Q: The target is a carbonic anhydrase from Candidatus Falkowbacteria: MSHTCNSLLLTCIDFRFNEAIRDWAKEQGLIKDFDLVSLAGAQKNFLDEDTKSVALKQLEISSRLHGIKTVLLVAHQDCGAYGGSKAFASWDEEKAKYAEDLEKAESLIKERFSILAVRKLILTFDANMNVELKEILKP
The starting binder is a nanobody: QVQLVETGGGLVQPGGSLRLSCTASGFTVSGKIMTWYRQAPGKQRELVAVIGGRSGYTNYTDSVRGRFTISRDNTKNMVYLQMNSLKPEDTAVYYCNVLSGNSWGQGTQVTVSS

Modelled complex:
């Protein structure tokens, strides 16, 4: 018999964030209501020809089989697929790059799946190394 | 059942202020991403402000940044949108929702007109 969920959460393979993502999803009321896709570089997979078809296929499958309505694109600080934080002069520069790529991924997703809502989030460390997912909005 | 009830809309002149309220039931707002949206006639519903996490971080679209303030009262299970320096382009039906929410309230009409 069919079964449904409302969201697909796409995130990186970075092991440091697995517990934080699950705890966050529980806090948001998403447990048992999202598909999980974990691909190195997360949103970057929509922008790389080598991975784009795989990333889009996950959205197609979850839309068709589970009836998802929302894609949660989750970037994270210190992402290895971007060379880590050391590849940037500052956190502001690093964050801006993730935001830029999240918006490009959103545009591609909306072009292909016009009925899906896209929400963009970035996992960040605070001064005490606690992790928080913060949503970003279109400028 | 998740329910959102928006109140506080009205007719106001440019430069005026309104405070919108969102009463949530069926879930607690604490720690959740809560969002105000608006929808003008003939346009798609757009996100305007978000509050979330245990920190209560906030974010805004550029068109309202500095003029609108989202806040919440966890003890009353309510979310607010303080709207200052209102402009005619802010005219819309305003809705609140939770990230996991699948249904919408009726919204509250804000009309900014001289």
């Amino acid at each position: 018999m069919s079964h449904t969920c409302n969201s697909l959460l796409l995130t990186c393979i970075d092991f440091r964030f697995n517990e934080a993502i699950r705890d966050w999803a529980k806090e948001q009321g998403l447990i048992k209501d999202f598909d999980l896709v974990s691909l190195a570089g997360a949103q970057k997979n929509f922008l790389d020809e080598d991975t784009k078809s795989v990333a889009l296929k996950q959205l197609e499958i979850s839309s068709r089989l589970h009836g998802i309505k929302t894609v949660l694109l989750v970037a994270h600080q210190d992402c290895g697929a971007y060379g880590g934080s050391k590849a940037f002069a500052s956190w502001d520069e690093e964050k801006a790059k993730y935001a830029e790529d999240l918006e490009k991924a959103e545009s591609l997703i909306k072009e292909r799946f016009s009925i899906l809502a896209v929400r963009k989030l970035i996992l960040t460390f605070d001064a005490n190394m606690n992790v928080e997912l913060k949503e970003i909005l279109k400028p | 059942q998740v329910q959102l009830v928006e109140t506080g809309g009205g007719l106001v002149q440019p430069g005026g202020s309104l405070r919108l309220s969102c009463t949530a039931s069926g879930f607690t707002v604490s720690g959740k991403i809560m969002t105000w949206y608006r929808q003008a006639p003939g346009k798609q519903r757009e996100l305007v402000a978000v509050i979330g996490g245990r920190s209560g971080y906030t974010n805004y679209t550029d068109s309202v940044r500095g003029r609108f303030t989202i806040s919440r009262d966890n003890t009353k299970n309510m979310v607010y949108l303080q709207m200052n320096s209102l402009k005619p382009e802010d005219t819309a039906v305003y809705y609140c929702n939770v990230l996991s929410g699948n249904s919408w309230g009726q919204g509250t009409q804000v009309t900014v007109s001289s």
How does it sit on the target?

A: The structures are computer models, and all binding effects are predicted from them rather than measured. With each chain numbered sequentially, the binder's CDR1 and CDR3 meet the target helix bearing Trp24, Glu27 and Gln28. CDR2 and nearby framework follow the target from Glu132 to Pro139, while binder Thr35 and Tyr37 hydrogen-bond to target Arg119.

Q: Does Tyr57His, in CDR2, make this nanobody a better binder?

A: No, it is predicted to be far worse. Tyr57 rests against target Glu132 and Lys134 and hydrogen-bonds to the Glu135 backbone. The smaller histidine keeps only the Lys134 contact, and binder Thr35 and Asn59 lose their hydrogen bonds too.

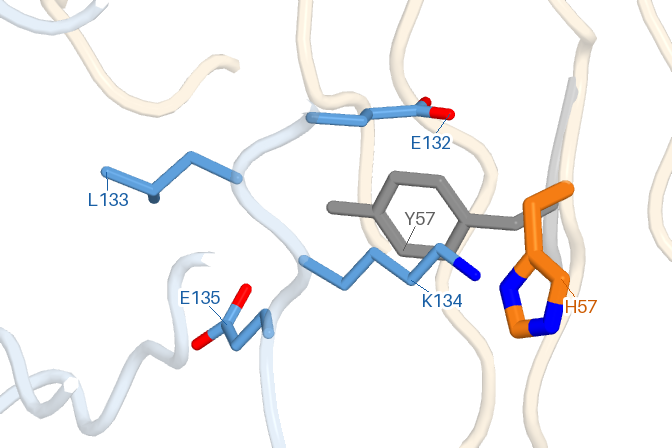
Tyr57His beside target Glu132 to Glu135, with the old side chain gray, the new one orange and target residues blue. Each close-up shows one of several predicted models, with close polar atoms joined by dashes; the text goes by what most predictions agree on, which may be fewer bonds.

Q: True or false: compared with the starting sequence, Tyr57Phe changes binding very little.

A: False; predicted binding improves. Phenylalanine gives up the hydrogen bond but lies against target Lys134 and Glu135, and binder Leu47 gains contact with target Arg119. The ring seems to matter more than the hydroxyl. This variant becomes the parent sequence.

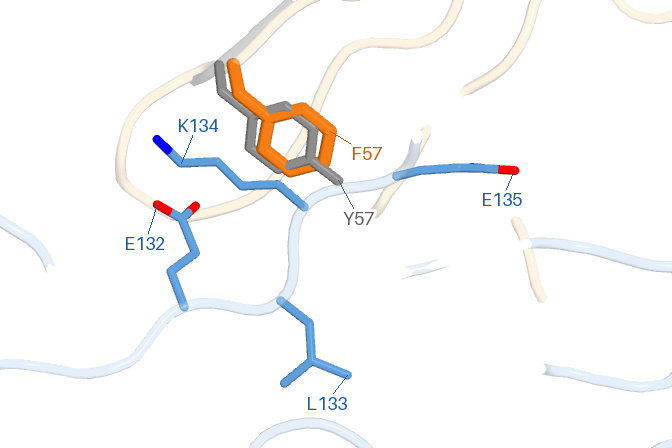
Tyr57Phe beside target Glu132 to Glu135.

Q: How would Lys32Arg+Phe57Lys change the interaction?

A: It would be expected to weaken it greatly. In the parent, CDR1's Lys32 hydrogen-bonds to the target's Glu27 backbone. The variant cannot be placed reliably. Replacing a ring with a positive charge beside target Lys134 may hurt, but this round cannot separate the mutations.

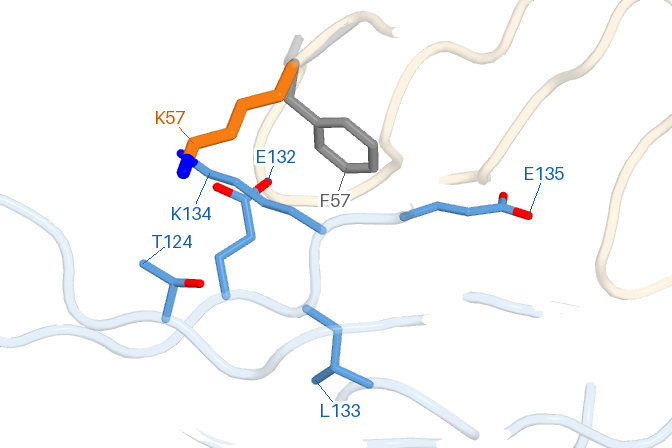
Phe57Lys, overlaid on the parent's pose, near target Glu132, Lys134 and Glu135.

Q: State how Val50Tyr, in CDR2, alters the interaction.

A: The modelled interaction is sharply diminished. Val50 nestles against target Glu135 and Leu137, whereas the variant docks differently, its tyrosine hydrogen-bonding to target Glu60. The original site probably lacks room for the ring.

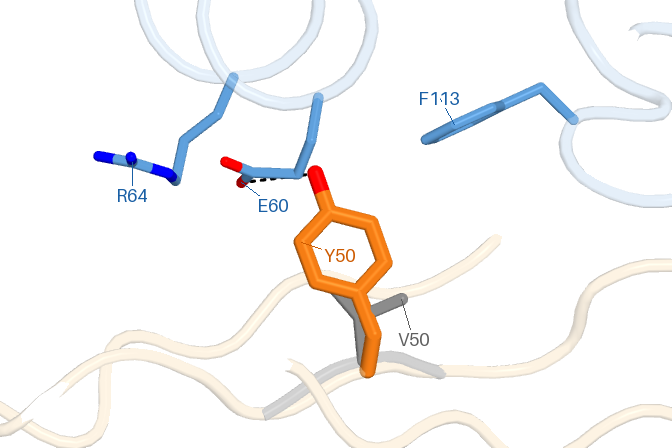
Val50Tyr, with the parent overlaid on the new pose, near target Glu60, Arg64 and Phe113.

Q: Does Asn102Asp, in CDR3, make a better binder?

A: No, a much worse one is predicted. Asn102 only grazes target Asn6 in the parent, and the variant has no dependable pose. So light a contact doesn't explain the loss, though the negative charge may be unwelcome.

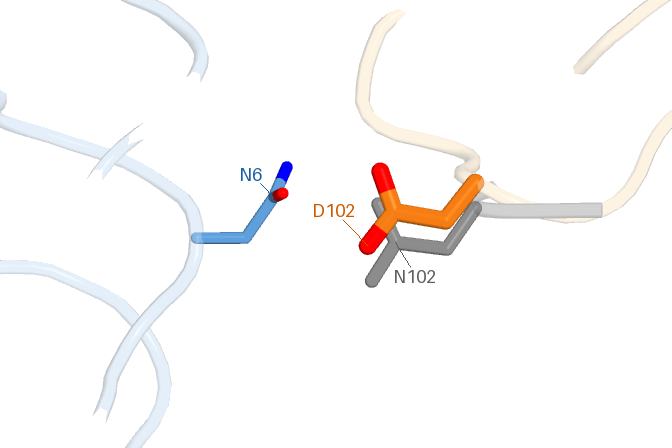
Asn102Asp, overlaid on the parent's pose, near target Asn6.

Q: True or false: compared with the parent sequence, Phe57Met changes binding very little.

A: False; computed binding deteriorates badly, and no convincing complex emerges. Methionine is hydrophobic too, so target Lys134 and Glu135 may need the flat, rigid face that phenylalanine offers.

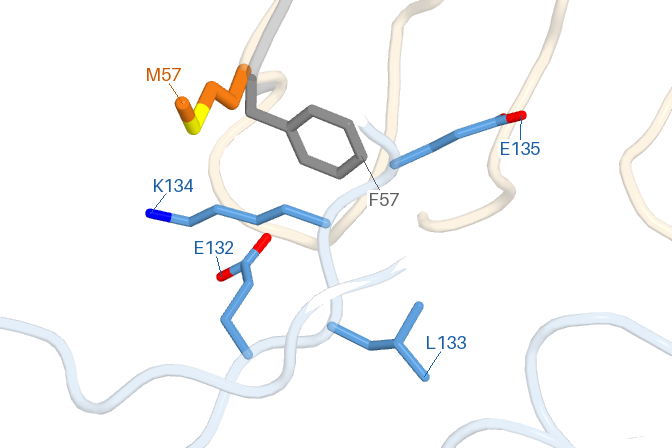
Phe57Met beside target Glu132 to Glu135.

Q: How would Lys32Asn+Leu99Trp change the interaction?

A: It would weaken it severely, by prediction. Lys32 bonds to the target's Glu27 backbone, and CDR3's Leu99 fits among target Trp24, Gln28 and Arg119. Tryptophan may be too bulky there, but the variant's placement is uncertain and either mutation could be responsible.

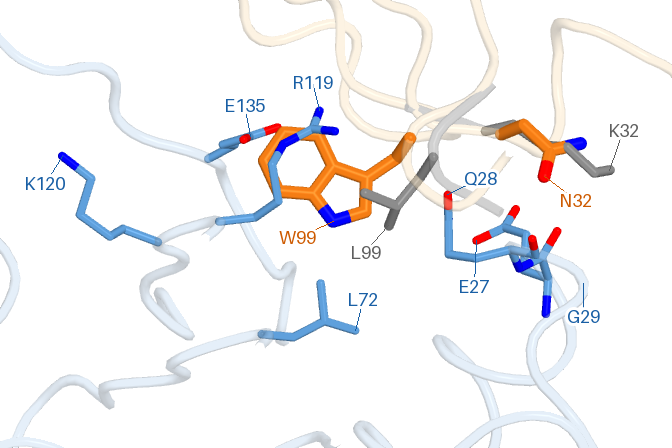
Lys32Asn+Leu99Trp, overlaid on the parent's pose, near target Glu27, Gln28 and Arg119.

Q: State how Thr35Trp+Arg54His alters the interaction.

A: It is greatly diminished in the prediction, with no trustworthy pose. In the parent, Thr35 bonds to target Arg119, while CDR2's Arg54 forms a salt bridge with target Asp126 and hydrogen bonds with Val131 and Glu132. Crowding and lost charge could both contribute.

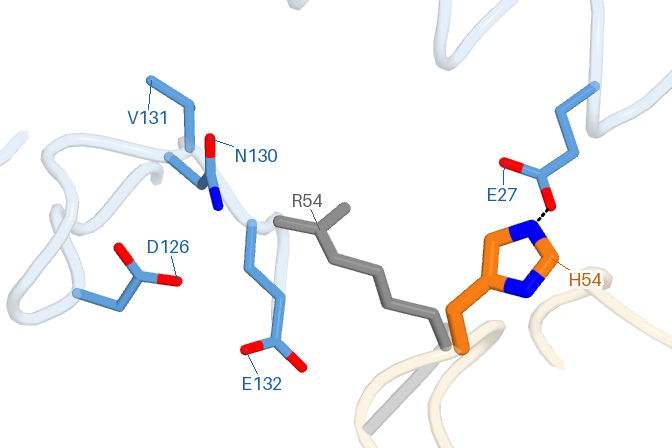
Arg54His near target Asp126, Val131 and Glu132.

Q: Does Lys32Arg+Asn59Asp make a better binder?

A: Yes, it is predicted to. Arg32 hydrogen-bonds to the backbones of target Glu27 and Gln28, where lysine reaches only Glu27. In CDR2, Asp59 trades asparagine's bond to the target's Glu135 backbone for one to the Leu137 backbone, and touches Ile136 and Leu137. Both new side chains are good partners for backbone groups, though neither can take sole credit. Both join the parent sequence.

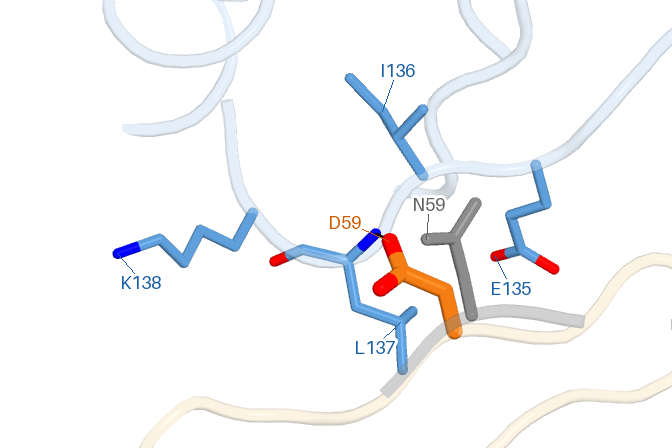
Asn59Asp beside target Glu135 to Lys138.

Q: True or false: compared with that parent, Gly31Tyr+Asn102His changes binding very little.

A: False; modelled binding improves. In CDR1, Tyr31 keeps glycine's backbone hydrogen bond to target Gln28 and adds a ring against Glu27. Asn102 bonds to target Asn6 in this parent; histidine instead leans on Asn6 and bonds to target Asp33. Either added contact may help, and both mutations are carried forward.

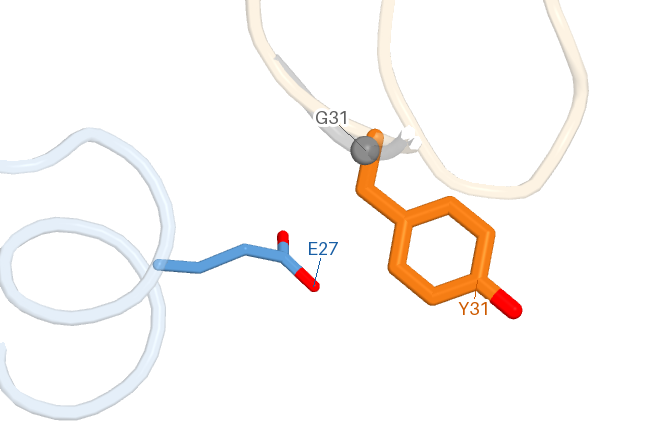
Gly31Tyr beside target Glu27.

Q: How would Phe57Arg+Leu99Asp change the interaction?

A: It would weaken predicted binding drastically, leaving the pose unresolved. Two hydrophobic side chains become charged, which plausibly spoils the packing against target Lys134 and Glu135 at one site and around Trp24 at the other.

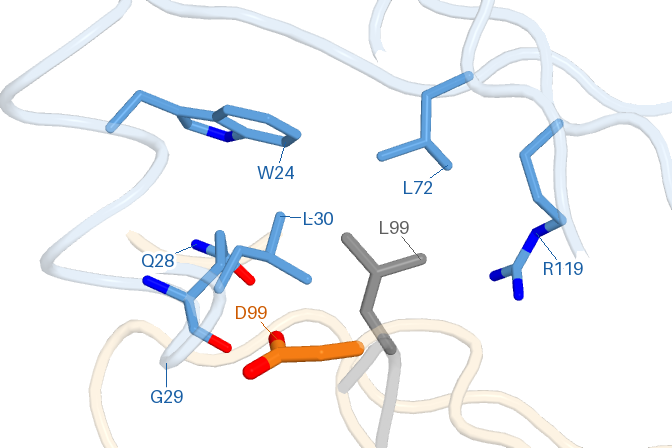
Leu99Asp, overlaid on the parent's pose, near target Trp24, Gln28 and Arg119.

Q: State how Thr35Lys+Ser55Phe alters the interaction.

A: The computed interaction is heavily diminished, with no reliable placement. Thr35 and CDR2's Ser55 hydrogen-bond to target Arg119 and Glu132, respectively. Lysine may repel that arginine, and phenylalanine has no hydroxyl to offer the glutamate.

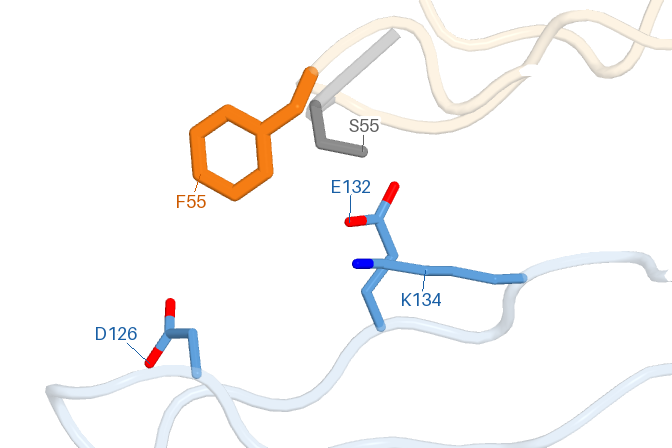
Ser55Phe, overlaid on the parent's pose, near target Asp126, Glu132 and Lys134.

Q: Does Ser55Leu+Ser100Gly make a better binder?

A: No, a worse one is expected. Leu55 loses serine's hydrogen bonds to target Glu132 and merely brushes it. In CDR3, Ser100 bonds to the target's Gln28 backbone and touches Gly29, whereas glycine only skims target Asn6, Leu30 and Asp33. Binder Arg54 and Leu99 also lose contacts, suggesting that the serines help seat their loops.

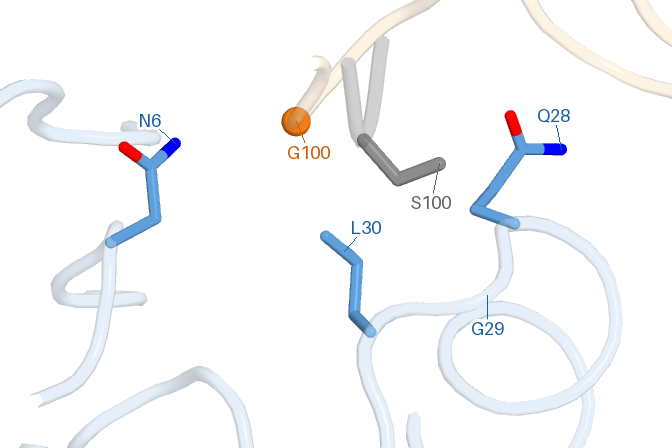
Ser100Gly near target Asn6, Gln28, Gly29 and Leu30.

Q: True or false: compared with the parent sequence, Tyr31Lys+Asp59Arg changes binding very little.

A: False; predicted binding deteriorates steeply, and the pose is uncertain. The ring against target Glu27 is gone, and a long, positive side chain replaces the aspartate that bonds to the target's Leu137 backbone. Either could account for it.

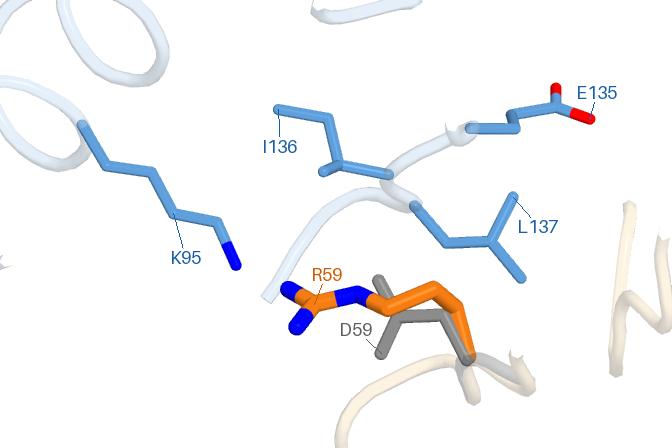
Asp59Arg, overlaid on the parent's pose, near target Lys95 and Glu135 to Leu137.

Q: How would Val50Ile+Leu99Tyr change the interaction?

A: It would weaken it greatly in the models, which give no credible pose. Val50 sits against target Glu135 and Leu137, and Leu99 against target Trp24, Gln28 and Arg119. Enlarging both may overfill the interface.

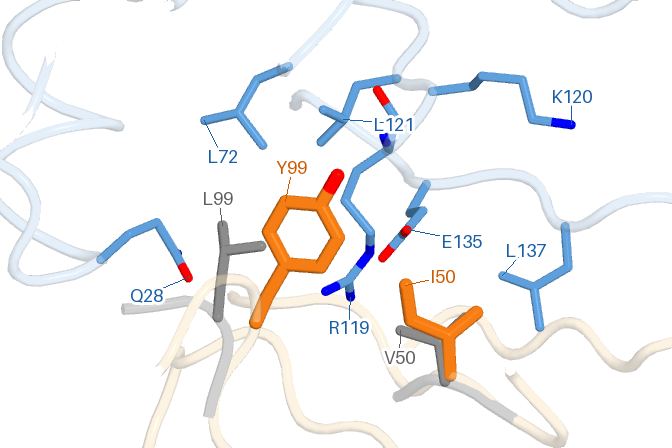
Val50Ile+Leu99Tyr, overlaid on the parent's pose, near target Gln28, Arg119, Glu135 and Leu137.

Q: Which design comes out best overall?

A: Gly31Tyr+Lys32Arg+Tyr57Phe+Asn59Asp+Asn102His has a confidently modelled interface and is predicted to bind far better than the start: QVQLVETGGGLVQPGGSLRLSCTASGFTVSYRIMTWYRQAPGKQRELVAVIGGRSGFTDYTDSVRGRFTISRDNTKNMVYLQMNSLKPEDTAVYYCNVLSGHSWGQGTQVTVSS

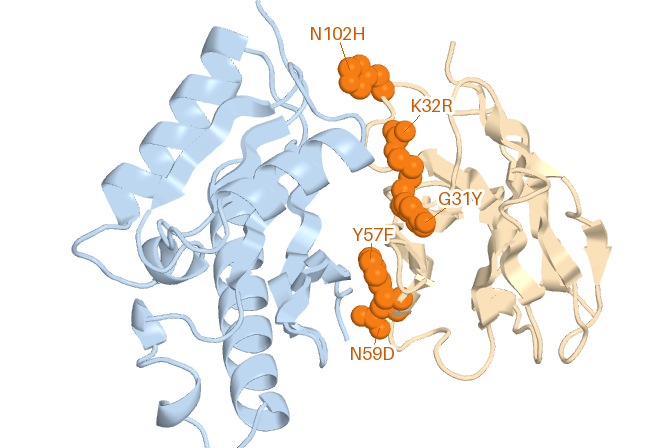
The final complex, with the target pale blue, the binder pale orange and the mutated side chains as orange spheres.

Q: What does this target want from a binder?

A: Along the target's Glu132 to Leu137 stretch, the predictions favor phenylalanine at binder position 57 over tyrosine, histidine or methionine, and compact valine over tyrosine at 50. The evidence from paired mutations is less direct. It favors hydrogen-bonding Arg54, Ser55 and Asp59 along that stretch, and small, polar Thr35 facing target Arg119. At the target's helix it favors aromatic Tyr31, backbone-binding Arg32 and Ser100, and medium-sized, hydrophobic Leu99, with His102 reaching target Asp33 nearby.

The predictions disfavor aspartate at 102 and, more tentatively, extra bulk or charge at 35 and 99, positive charge at 57 and 59, and hydrophobic replacements for Ser55.